A protein surface that mixes lysine and arginine with exposed aliphatic side chains poses a twofold problem of recognition. Its charged groups are well solvated and need compensation when a partner displaces their water, while its hydrocarbon calls for a close nonpolar fit. The site considered here, on a glutathione peroxidase from Comamonadaceae, was such a surface, and the binder was an antibody Fv. All structures were computed, and every gain or loss reflects a prediction about the interface, not a measured affinity.

The target sequence, possibly one domain of the protein, was: MNDTTERPPLPDHLSIDPRSPHHVAAVFAHDIGIRFNDKERMDVEEYCISEGWIKVPAGKTVDRKGKPLLIKLKGKVEAFYA

The starting Fv was: VH: QVQLQESGAGLVKPSETLSLTCGVAGGSISDSDWSWIRQPPGKGLEWIGEIQDSGTTYYNPSLKSRVTISVDTSKSQFSLKLSSVTAADTAVYYCARIGTEYSDAAYFDYWGQGTLVTVSS VL: DIQMTQSPSILSASVGDRVTITCRASQSILNFVAWYQQKPGKAPTLVIYDAWSLQSGVPSRFSGTESGTEFTLTISSLQPDDFATYYCQQTLKVPLTFGQGTKLEIK

Predicted structure:
């Protein structure tokens, strides 16, 4: 059993973007998994458990800055260390 | 708690240039994208254009040859110039902040109070 | 350009009513819709972004939905403070465009 004192609790709201106020660098020292509506997804860039959504790339669509467009999908969210 | 305030002349003569400034308080002007929107009296909202943190600008095609938006980071201000105005340019002019979500949709989460600009002889 | 068509143009309702305002996009915009409230003589204020996300400080009686290119703003129990003009906006592509507005009036 791994020592849990080295892995901080996964937050309710987490973003991979270092510029986000929801970015928590300490959790990214570990591999993180996301389950959305009971199925694991590998493309999640931001989640909020209490509000029940994830942000994922919307195919090949780009935003007004030419970056991959992210879309919120509403549903059940679970986060865990892999 | 970003606060925006428009300023500039409220009366502009036809064929001249409308010039407005938006003062930005309670946040860093260089960390966000900024926009101008106008509303003719009794009518709906029209997006004028935006200036991004990179300096890139986008303008409404209906206005684009007449619009300039710029930023002065040292004064925490961004500005609008609209050249060759006519009575059709009479409107309340708003400055606004574009929301700061990752992979930005362009919605306006903070607005100035608005300033009426009348184009009249 | 993406056109946003609101309906109805005017909506008369009483305090306590459930009201729904509809906005239709001329092409697919995924969930990239915002809703604004504007009172006479005041700037618009953001109510909903990303079709269903509630802006901070907005009462929970406001909600938004998306179905294809049709978007709704619903007020579940109308309060006196809610009588205003409402605008939708597509947030996806420049030129950014607004619906023509819905005036919500007291019956």
């Amino acid at each position: 059993m791994n020592d849990t004192t080295e892995r901080p609790p996964l937050p309710d709201h987490l973003s991979i973007d270092p510029r986000s106020p929801h970015h928590v660098a300490a959790v990214f020292a570990h591999d993180i998994g996301i389950r959305f509506n009971d199925k694991e997804r590998m493309d999640v860039e931001e989640y909020c458990i209490s509000e029940g959504w994830i942000k994922v790339p919307a195919g090949k669509t780009v935003d007004r800055k030419g970056k991959p467009l992210l879309i919120k999908l509403k549903g059940k969210v679970e986060a865990f260390y892999a | 708690q970003v606060q925006l305030q428009e300023s500039g002349a409220g009366l502009v003569k036809p064929s001249e240039t409308l010039s407005l400034t938006c003062g930005v308080a309670g946040g860093s002007i260089s960390d966000s994208d900024w926009s101008w929107i106008r509303q003719p009296p009794g009518k709906g909202l029209e997006w004028i254009g935006e200036i991004q943190d990179s300096g890139t600008t986008y303008y409404n095609p209906s206005l684009k040859s007449r619009v300039t938006i710029s930023v002065d980071t040292s004064k925490s201000q961004f500005s609008l110039k609209l050249s060759s105005v006519t009575a059709a340019d009479t409107a309340v002019y708003y400055c606004a902040r574009i929301g700061t979500e990752y992979s930005d949709a362009a919605y306006f989460d903070y607005w100035g109070q608005g300033t009426l600009v009348t184009v009249s002889s | 350009d993406i056109q946003m068509t609101q309906s109805p143009s005017i909506l008369s309702a009483s305090v306590g009513d459930r009201v729904t305002i509809t906005c239709r996009a001329s092409q697919s915009i995924l969930n990239f819709v915002a809703w604004y409230q504007q009172k006479p003589g005041k700037a618009p204020t953001l109510v909903i972004y990303d079709a269903w996300s509630l802006q901070s400080g907005v009462p929970s009686r406001f909600s938004g939905t998306e179905s294809g290119t049709e978007f709704t703003l619903t007020i579940s129990s109308l309060q006196p403070d809610d009588f205003a003009t409402y605008y939708c906006q597509q947030t996806l592509k420049v030129p950014l465009t607004f619906g023509q507005g819905t005036k919500l009036e007291i019956k």

Heavy-chain residues carry the prefix H:, light-chain residues L:, and target residues no prefix. Numbering is sequential along each chain and follows no antibody scheme.

In the starting model, the heavy chain surrounded the target loop residues R64 and K65 with carboxylates. H:D33 paired with both, H:E50 with R64, and H:D53 and H:D104 with K65. The light chain covered L69 and I71 with L:L30, L:F32 and L:L92, and met K72 with L:N31, L:D50, L:W52 and L:S53. Each trial was made from, and compared with, the best design up to that point, called the reference.

The first trial, L:L30F in CDR-L1, was predicted to improve binding. Leucine had touched only I71, whereas phenylalanine lay against both L69 and I71. The broader ring probably allowed one side chain to cover more of this hydrophobic patch. The change was kept in the reference.

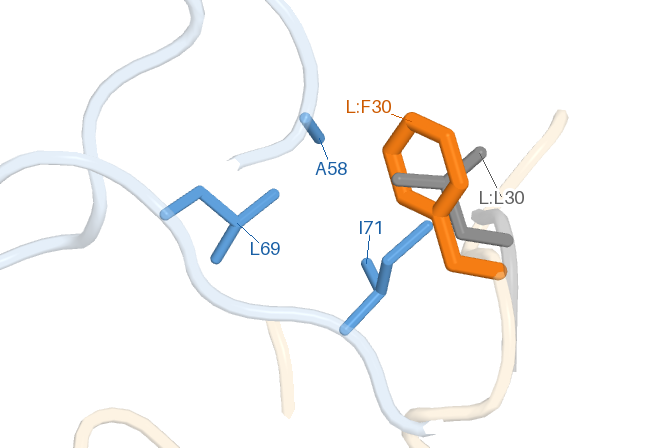
L:L30F beside A58, L69 and I71, with the old side chain in gray, the new one in orange and target residues in blue. Dashes in these pictures mark polar contacts in a single prediction; only those that persist from model to model count as bonds in the text.

Trial 2 made H:Y58N in CDR-H2 and gave a predicted gain. Tyrosine had formed a hydrogen bond to the backbone of R64, while the shorter asparagine had no persistent contact with the target. The loss of that bond does not explain the improvement. This design became the reference.

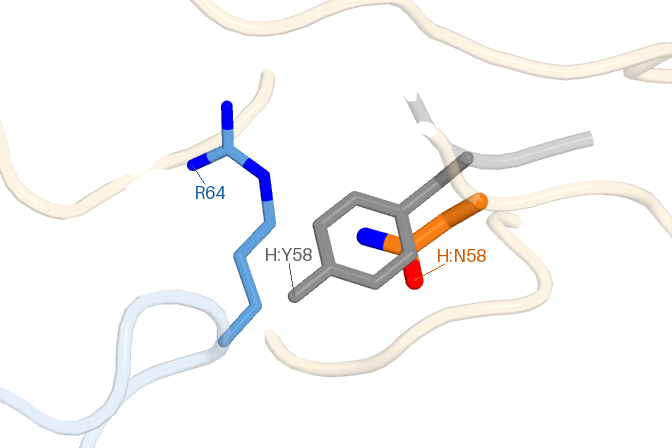
H:Y58N shown with target residue R64.

In trial 3, H:D33Y and H:Y102R together were predicted to impair binding. Tyrosine at H:33, in CDR-H1, rested against K65 but could not replace the salt bridges to R64 and K65. In CDR-H3, H:Y102 had by now settled on S20 and P21; arginine instead bonded to the L70 backbone and lay against the like-charged K55. The H:D53 bridge to K65 also disappeared. Both changes plausibly worsened the charge match, and their shares could not be separated.

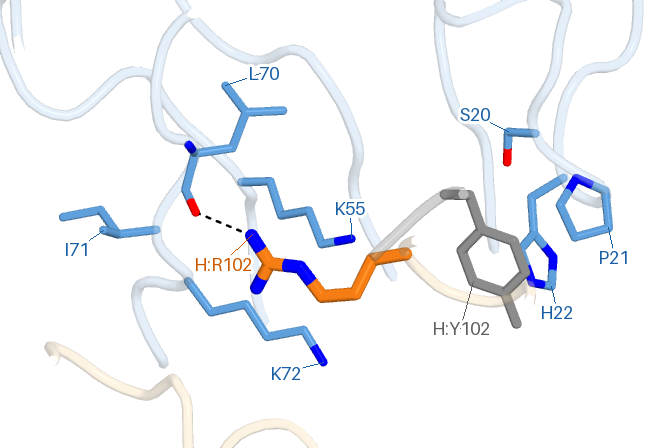
H:Y102R among S20, P21, H22, K55 and L70 to K72.

Trial 4 combined H:Q52S with H:A106F, for a predicted loss. Serine gave up the contact that glutamine had made with K65 from CDR-H2. Phenylalanine in CDR-H3 met R64, as alanine had, but H:E50 no longer packed against that arginine and L:F30 lost L69. The larger side chain may have disturbed the fit, although the shortened glutamine could equally have been responsible.

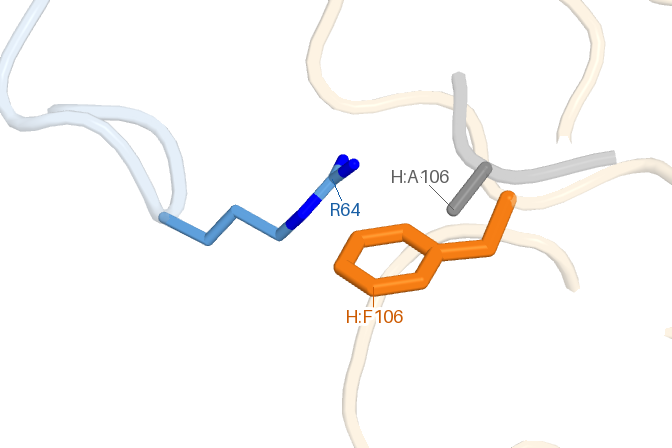
H:A106F next to R64.

Trial 5, L:D50L in CDR-L2, produced a large predicted loss. Aspartate had lain against K72 and formed a salt bridge with it, whereas leucine only grazed the lysine. H:Y102 also shifted from S20 and P21 to K55 and K72. Leucine has a branched shape like that of aspartate but offers nothing to an ammonium group, so the missing charge pair was the likely cause.

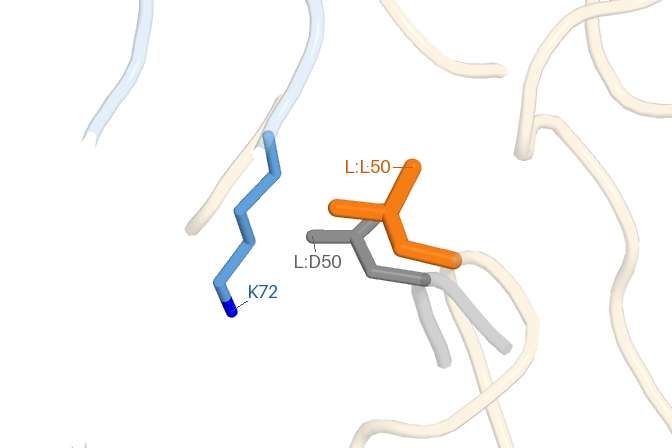
L:D50L next to K72.

The changes in trial 6, H:D33K and H:D104S, were predicted to impair binding severely. Lysine at H:33 put a positive charge beside R64 and K65, where aspartate had paired with both, and H:E50, H:Q52 and H:D53 each lost a contact there. Serine at H:104 gave up a hydrogen bond to the L70 backbone but replaced a like-charge approach to D63 with a hydrogen bond. The charge reversal therefore seemed the likelier cause, though it was not tested alone.

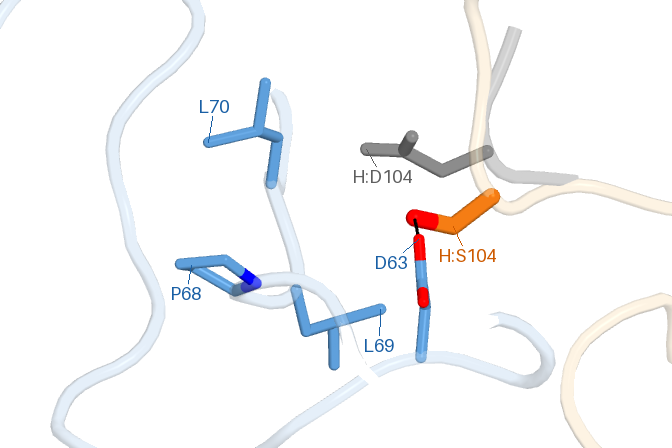
H:D104S with D63, P68, L69 and L70.

Trial 7 paired H:D53G with L:F30Y and left predicted binding about the same. Glycine removed a salt bridge to K65, while tyrosine preserved the ring contacts with L69 and I71 and also reached A58. Either both changes mattered little or their effects cancelled. Neither was carried forward.

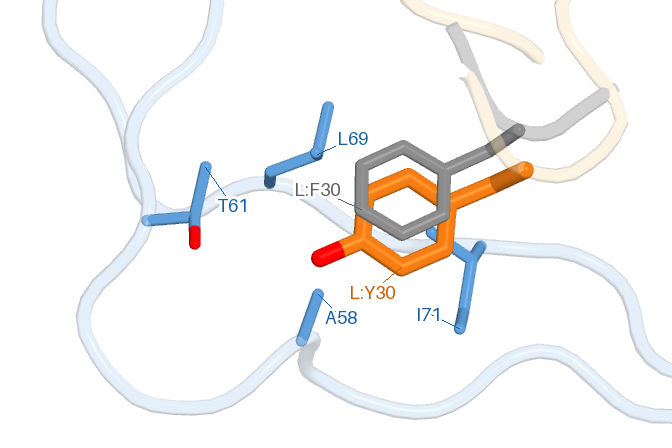
L:F30Y with A58, T61, L69 and I71.

The framework change L:Y49F, in trial 8, was predicted to be neutral. Both rings made only glancing contact with K72, which suggested that the tyrosine hydroxyl contributed little at this edge of the interface. The reference kept its tyrosine.

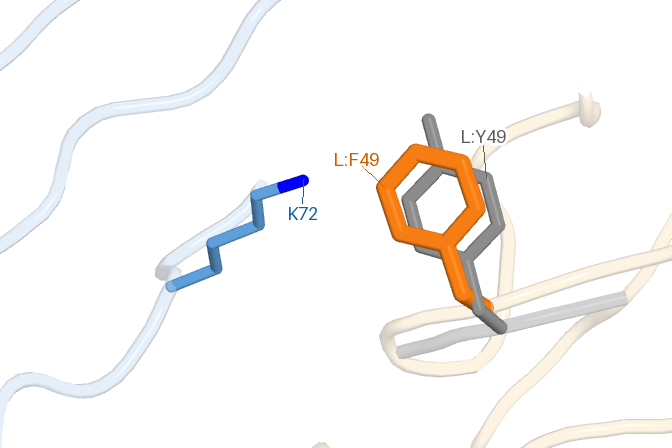
L:Y49F near K72.

In trial 9, H:A106V brought neither a predicted gain nor a loss. Valine sat against R64 just as alanine had. Elsewhere H:Y102 gained contacts with R19 and H:D104 with L69, while the bridge from H:D53 to K65 was lost. The position appeared to have room for two more methyl groups without profiting from them, and alanine stayed.

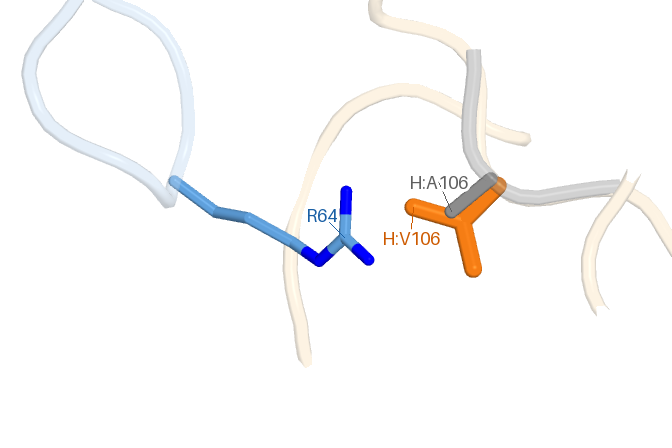
H:A106V next to R64.

Trial 10 introduced L:W52V in CDR-L2, and the predicted loss was large. The indole had spread across W53, K72 and K74, while valine made no lasting target contact. L:N31 also lost its hydrogen bond to the K72 backbone, and L:D50 its packing against that residue. A broad aromatic face suits both another ring and the methylene chains of lysines, and here it probably steadied the neighbouring polar contacts too.

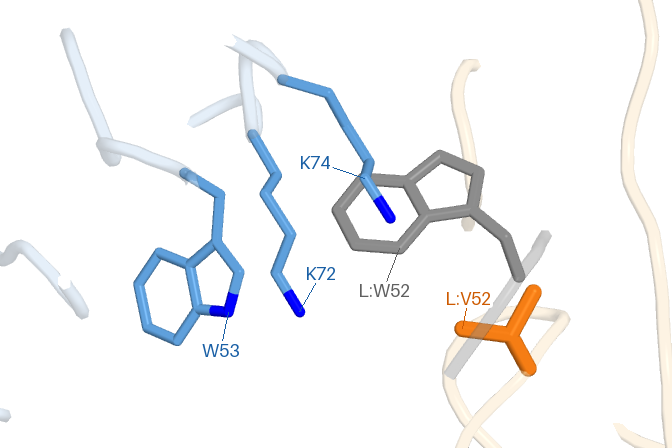
L:W52V with W53, K72 and K74.

Trial 11 joined the reversion L:F30L to L:W52F and was predicted to impair binding. Leucine again touched I71 without L69. Phenylalanine at L:52 retained K72 and K74 but did not reach W53. Because the first trial had already favored phenylalanine over leucine at L:30, the reversion could account for the loss, leaving the cost of the smaller ring at L:52 uncertain.

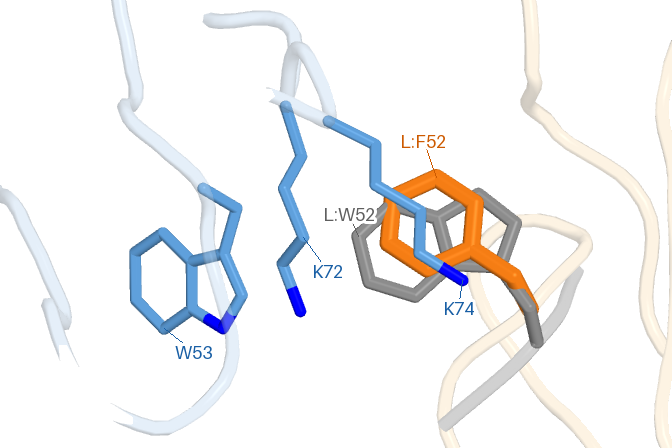
L:W52F with W53, K72 and K74.

With H:Y102M, in trial 12, predicted binding was essentially unchanged. Tyrosine had rested on S20 and P21, and methionine kept only S20. An aromatic ring thus seemed unnecessary against this target loop, but the change offered no advantage and was not retained.

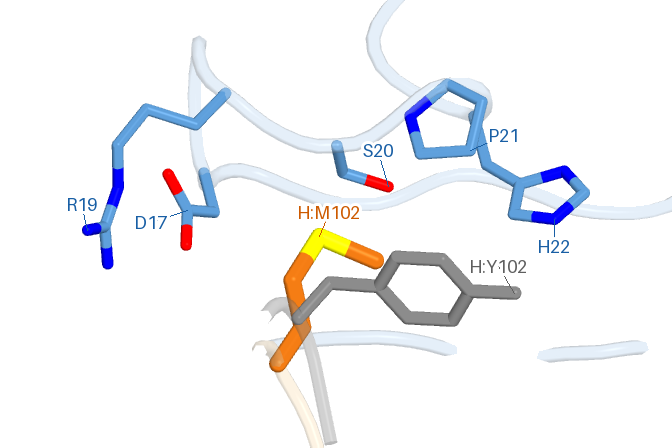
H:Y102M with D17 and R19 to H22.

Trial 13, L:L92M in CDR-L3, made no appreciable difference to predicted binding. Methionine took over the contact with L69, and L:F30 additionally touched A58. Two nonpolar side chains of similar volume apparently served equally well, and the reference was left as it stood.

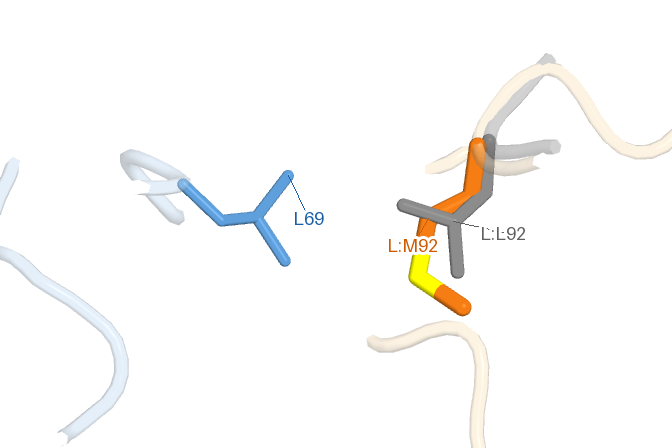
L:L92M next to L69.

In trial 14, L:D50W and L:L92N led to a large predicted loss. Tryptophan lay against I71 and K72 but could not form the salt bridge, and the polar asparagine scarcely reached L69, which leucine had covered. The result agreed with trial 5 in suggesting that nonpolar bulk was a poor substitute for the carboxylate at L:50, although the change at L:92 may have added to the cost.

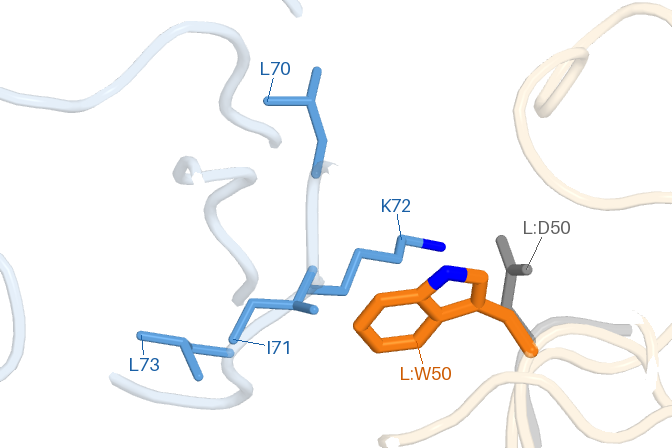
L:D50W alongside L70, I71, K72 and L73.

Trial 15 made two changes in CDR-H3, H:A105G and H:Y107E, which were predicted to improve binding. Neither position had a stable target contact before or after. Nearby, however, H:D104 lost its close approach to the like-charged D63 and formed a salt bridge with K55, while H:Y102 let go of S20. Glycine may have allowed the loop to adopt another conformation, and glutamate may have improved the overall charge match with a basic site. Neither change could be credited alone, and both entered the reference.

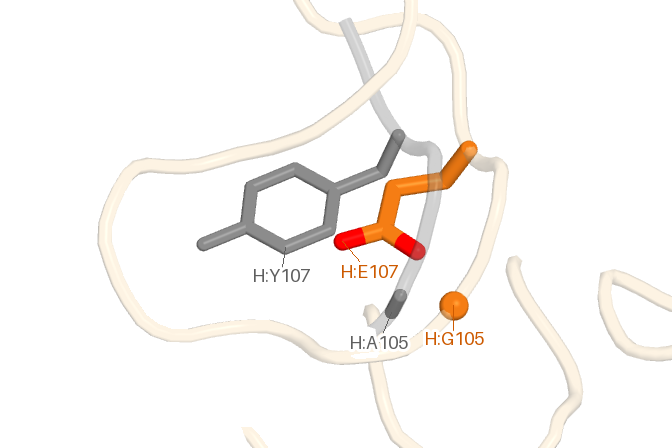
H:A105G and H:Y107E, with no target residue near enough to be drawn.

Trial 16, L:F30V with L:L92I, was predicted to impair binding greatly. Valine touched I71 but no longer L69, whereas isoleucine preserved the contact of L:92 with L69. H:D104 lost K55 and was again close to D63, and L:N31 ceased to pack against K72. Incomplete cover of the hydrophobic patch may have altered how the whole Fv was seated, though the pair did not isolate either change.

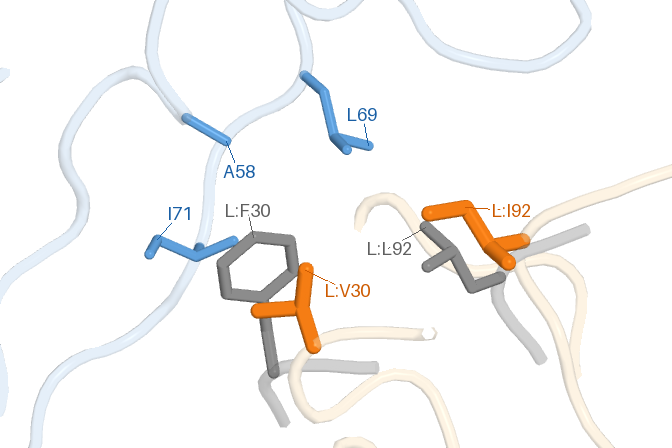
L:F30V and L:L92I with A58, L69 and I71.

A predicted loss followed L:N31G in trial 17. Asparagine had lain against K72 and formed a hydrogen bond to its backbone, and glycine did neither. An exposed strand backbone offers a well-oriented partner for a short amide side chain, so removing that amide was the simplest explanation. Added flexibility in CDR-L1 may also have contributed.

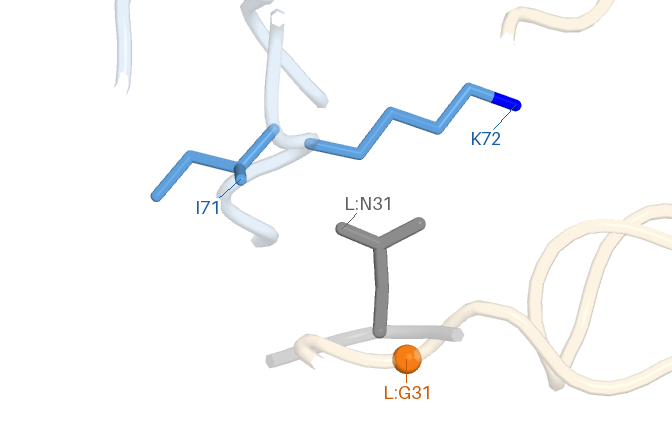
L:N31G with I71 and K72.

Trial 18 made the single change L:F30I and gave a large predicted loss. Isoleucine reached I71 but not L69, as had leucine and valine. As in trial 16, H:D104 exchanged its bridge to K55 for proximity to D63, and L:N31 lost its packing against K72. Hydrophobicity alone was evidently insufficient at L:30, where only the aromatic side chains had spanned both target residues.

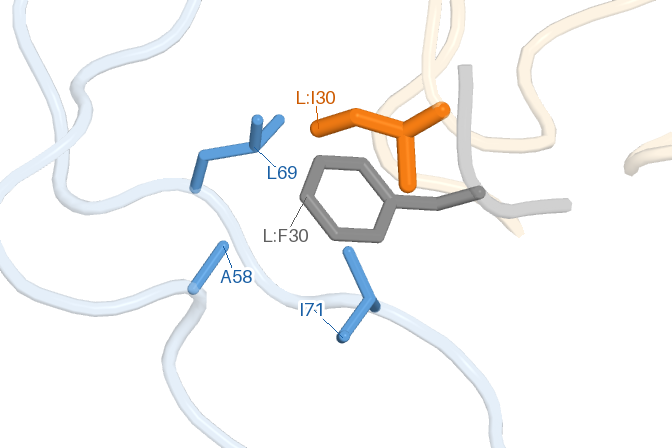
L:F30I with A58, L69 and I71.

The best design overall was the reference established in trial 15, carrying H:Y58N, H:A105G, H:Y107E and L:L30F. It was predicted to bind far better than the starting Fv, and its interface was modelled with confidence.

Its sequence was: VH: QVQLQESGAGLVKPSETLSLTCGVAGGSISDSDWSWIRQPPGKGLEWIGEIQDSGTTNYNPSLKSRVTISVDTSKSQFSLKLSSVTAADTAVYYCARIGTEYSDGAEFDYWGQGTLVTVSS VL: DIQMTQSPSILSASVGDRVTITCRASQSIFNFVAWYQQKPGKAPTLVIYDAWSLQSGVPSRFSGTESGTEFTLTISSLQPDDFATYYCQQTLKVPLTFGQGTKLEIK

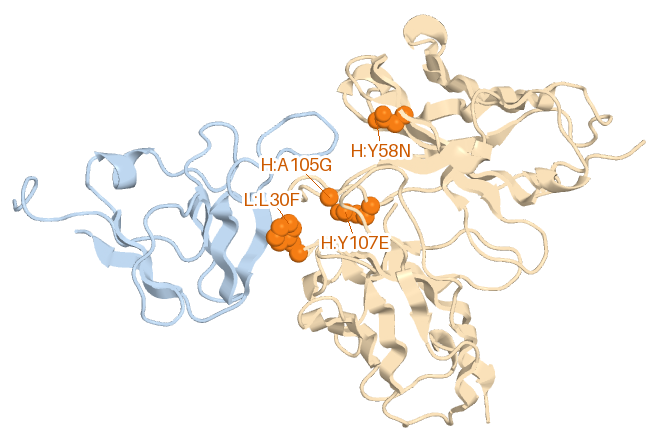
The final complex, with the target in pale blue, the binder in pale orange and side chains that differ from the start as orange spheres.

The predictions favored a binder that met this target's positive charges with carboxylates and its nonpolar surfaces with aromatic rings. The clearest preferences, each supported by a single change, lay in the light chain: a ring at L:30 spanning L69 and I71, asparagine at L:31 for the K72 backbone, aspartate at L:50 for the K72 charge, and tryptophan at L:52 across W53, K72 and K74. L:F32 and either leucine or methionine at L:92 completed the cover of the hydrophobic patch.

In the heavy chain, the favored arrangement placed H:D33 and H:E50 at the loop bearing R64 and K65, and H:D104 beside K55, although the support for these acids came from modelled contacts and paired changes. It also included asparagine at H:58 and the combination of glycine at H:105 with glutamate at H:107, none of which held the target directly. Methionine at H:102 and valine at H:106 were tolerated. The predictions argued against aliphatic replacements for the rings at L:30 and L:52, against removing the acid at L:50 or the amide at L:31, and, less directly, against placing positive charge beside K55, R64 or K65.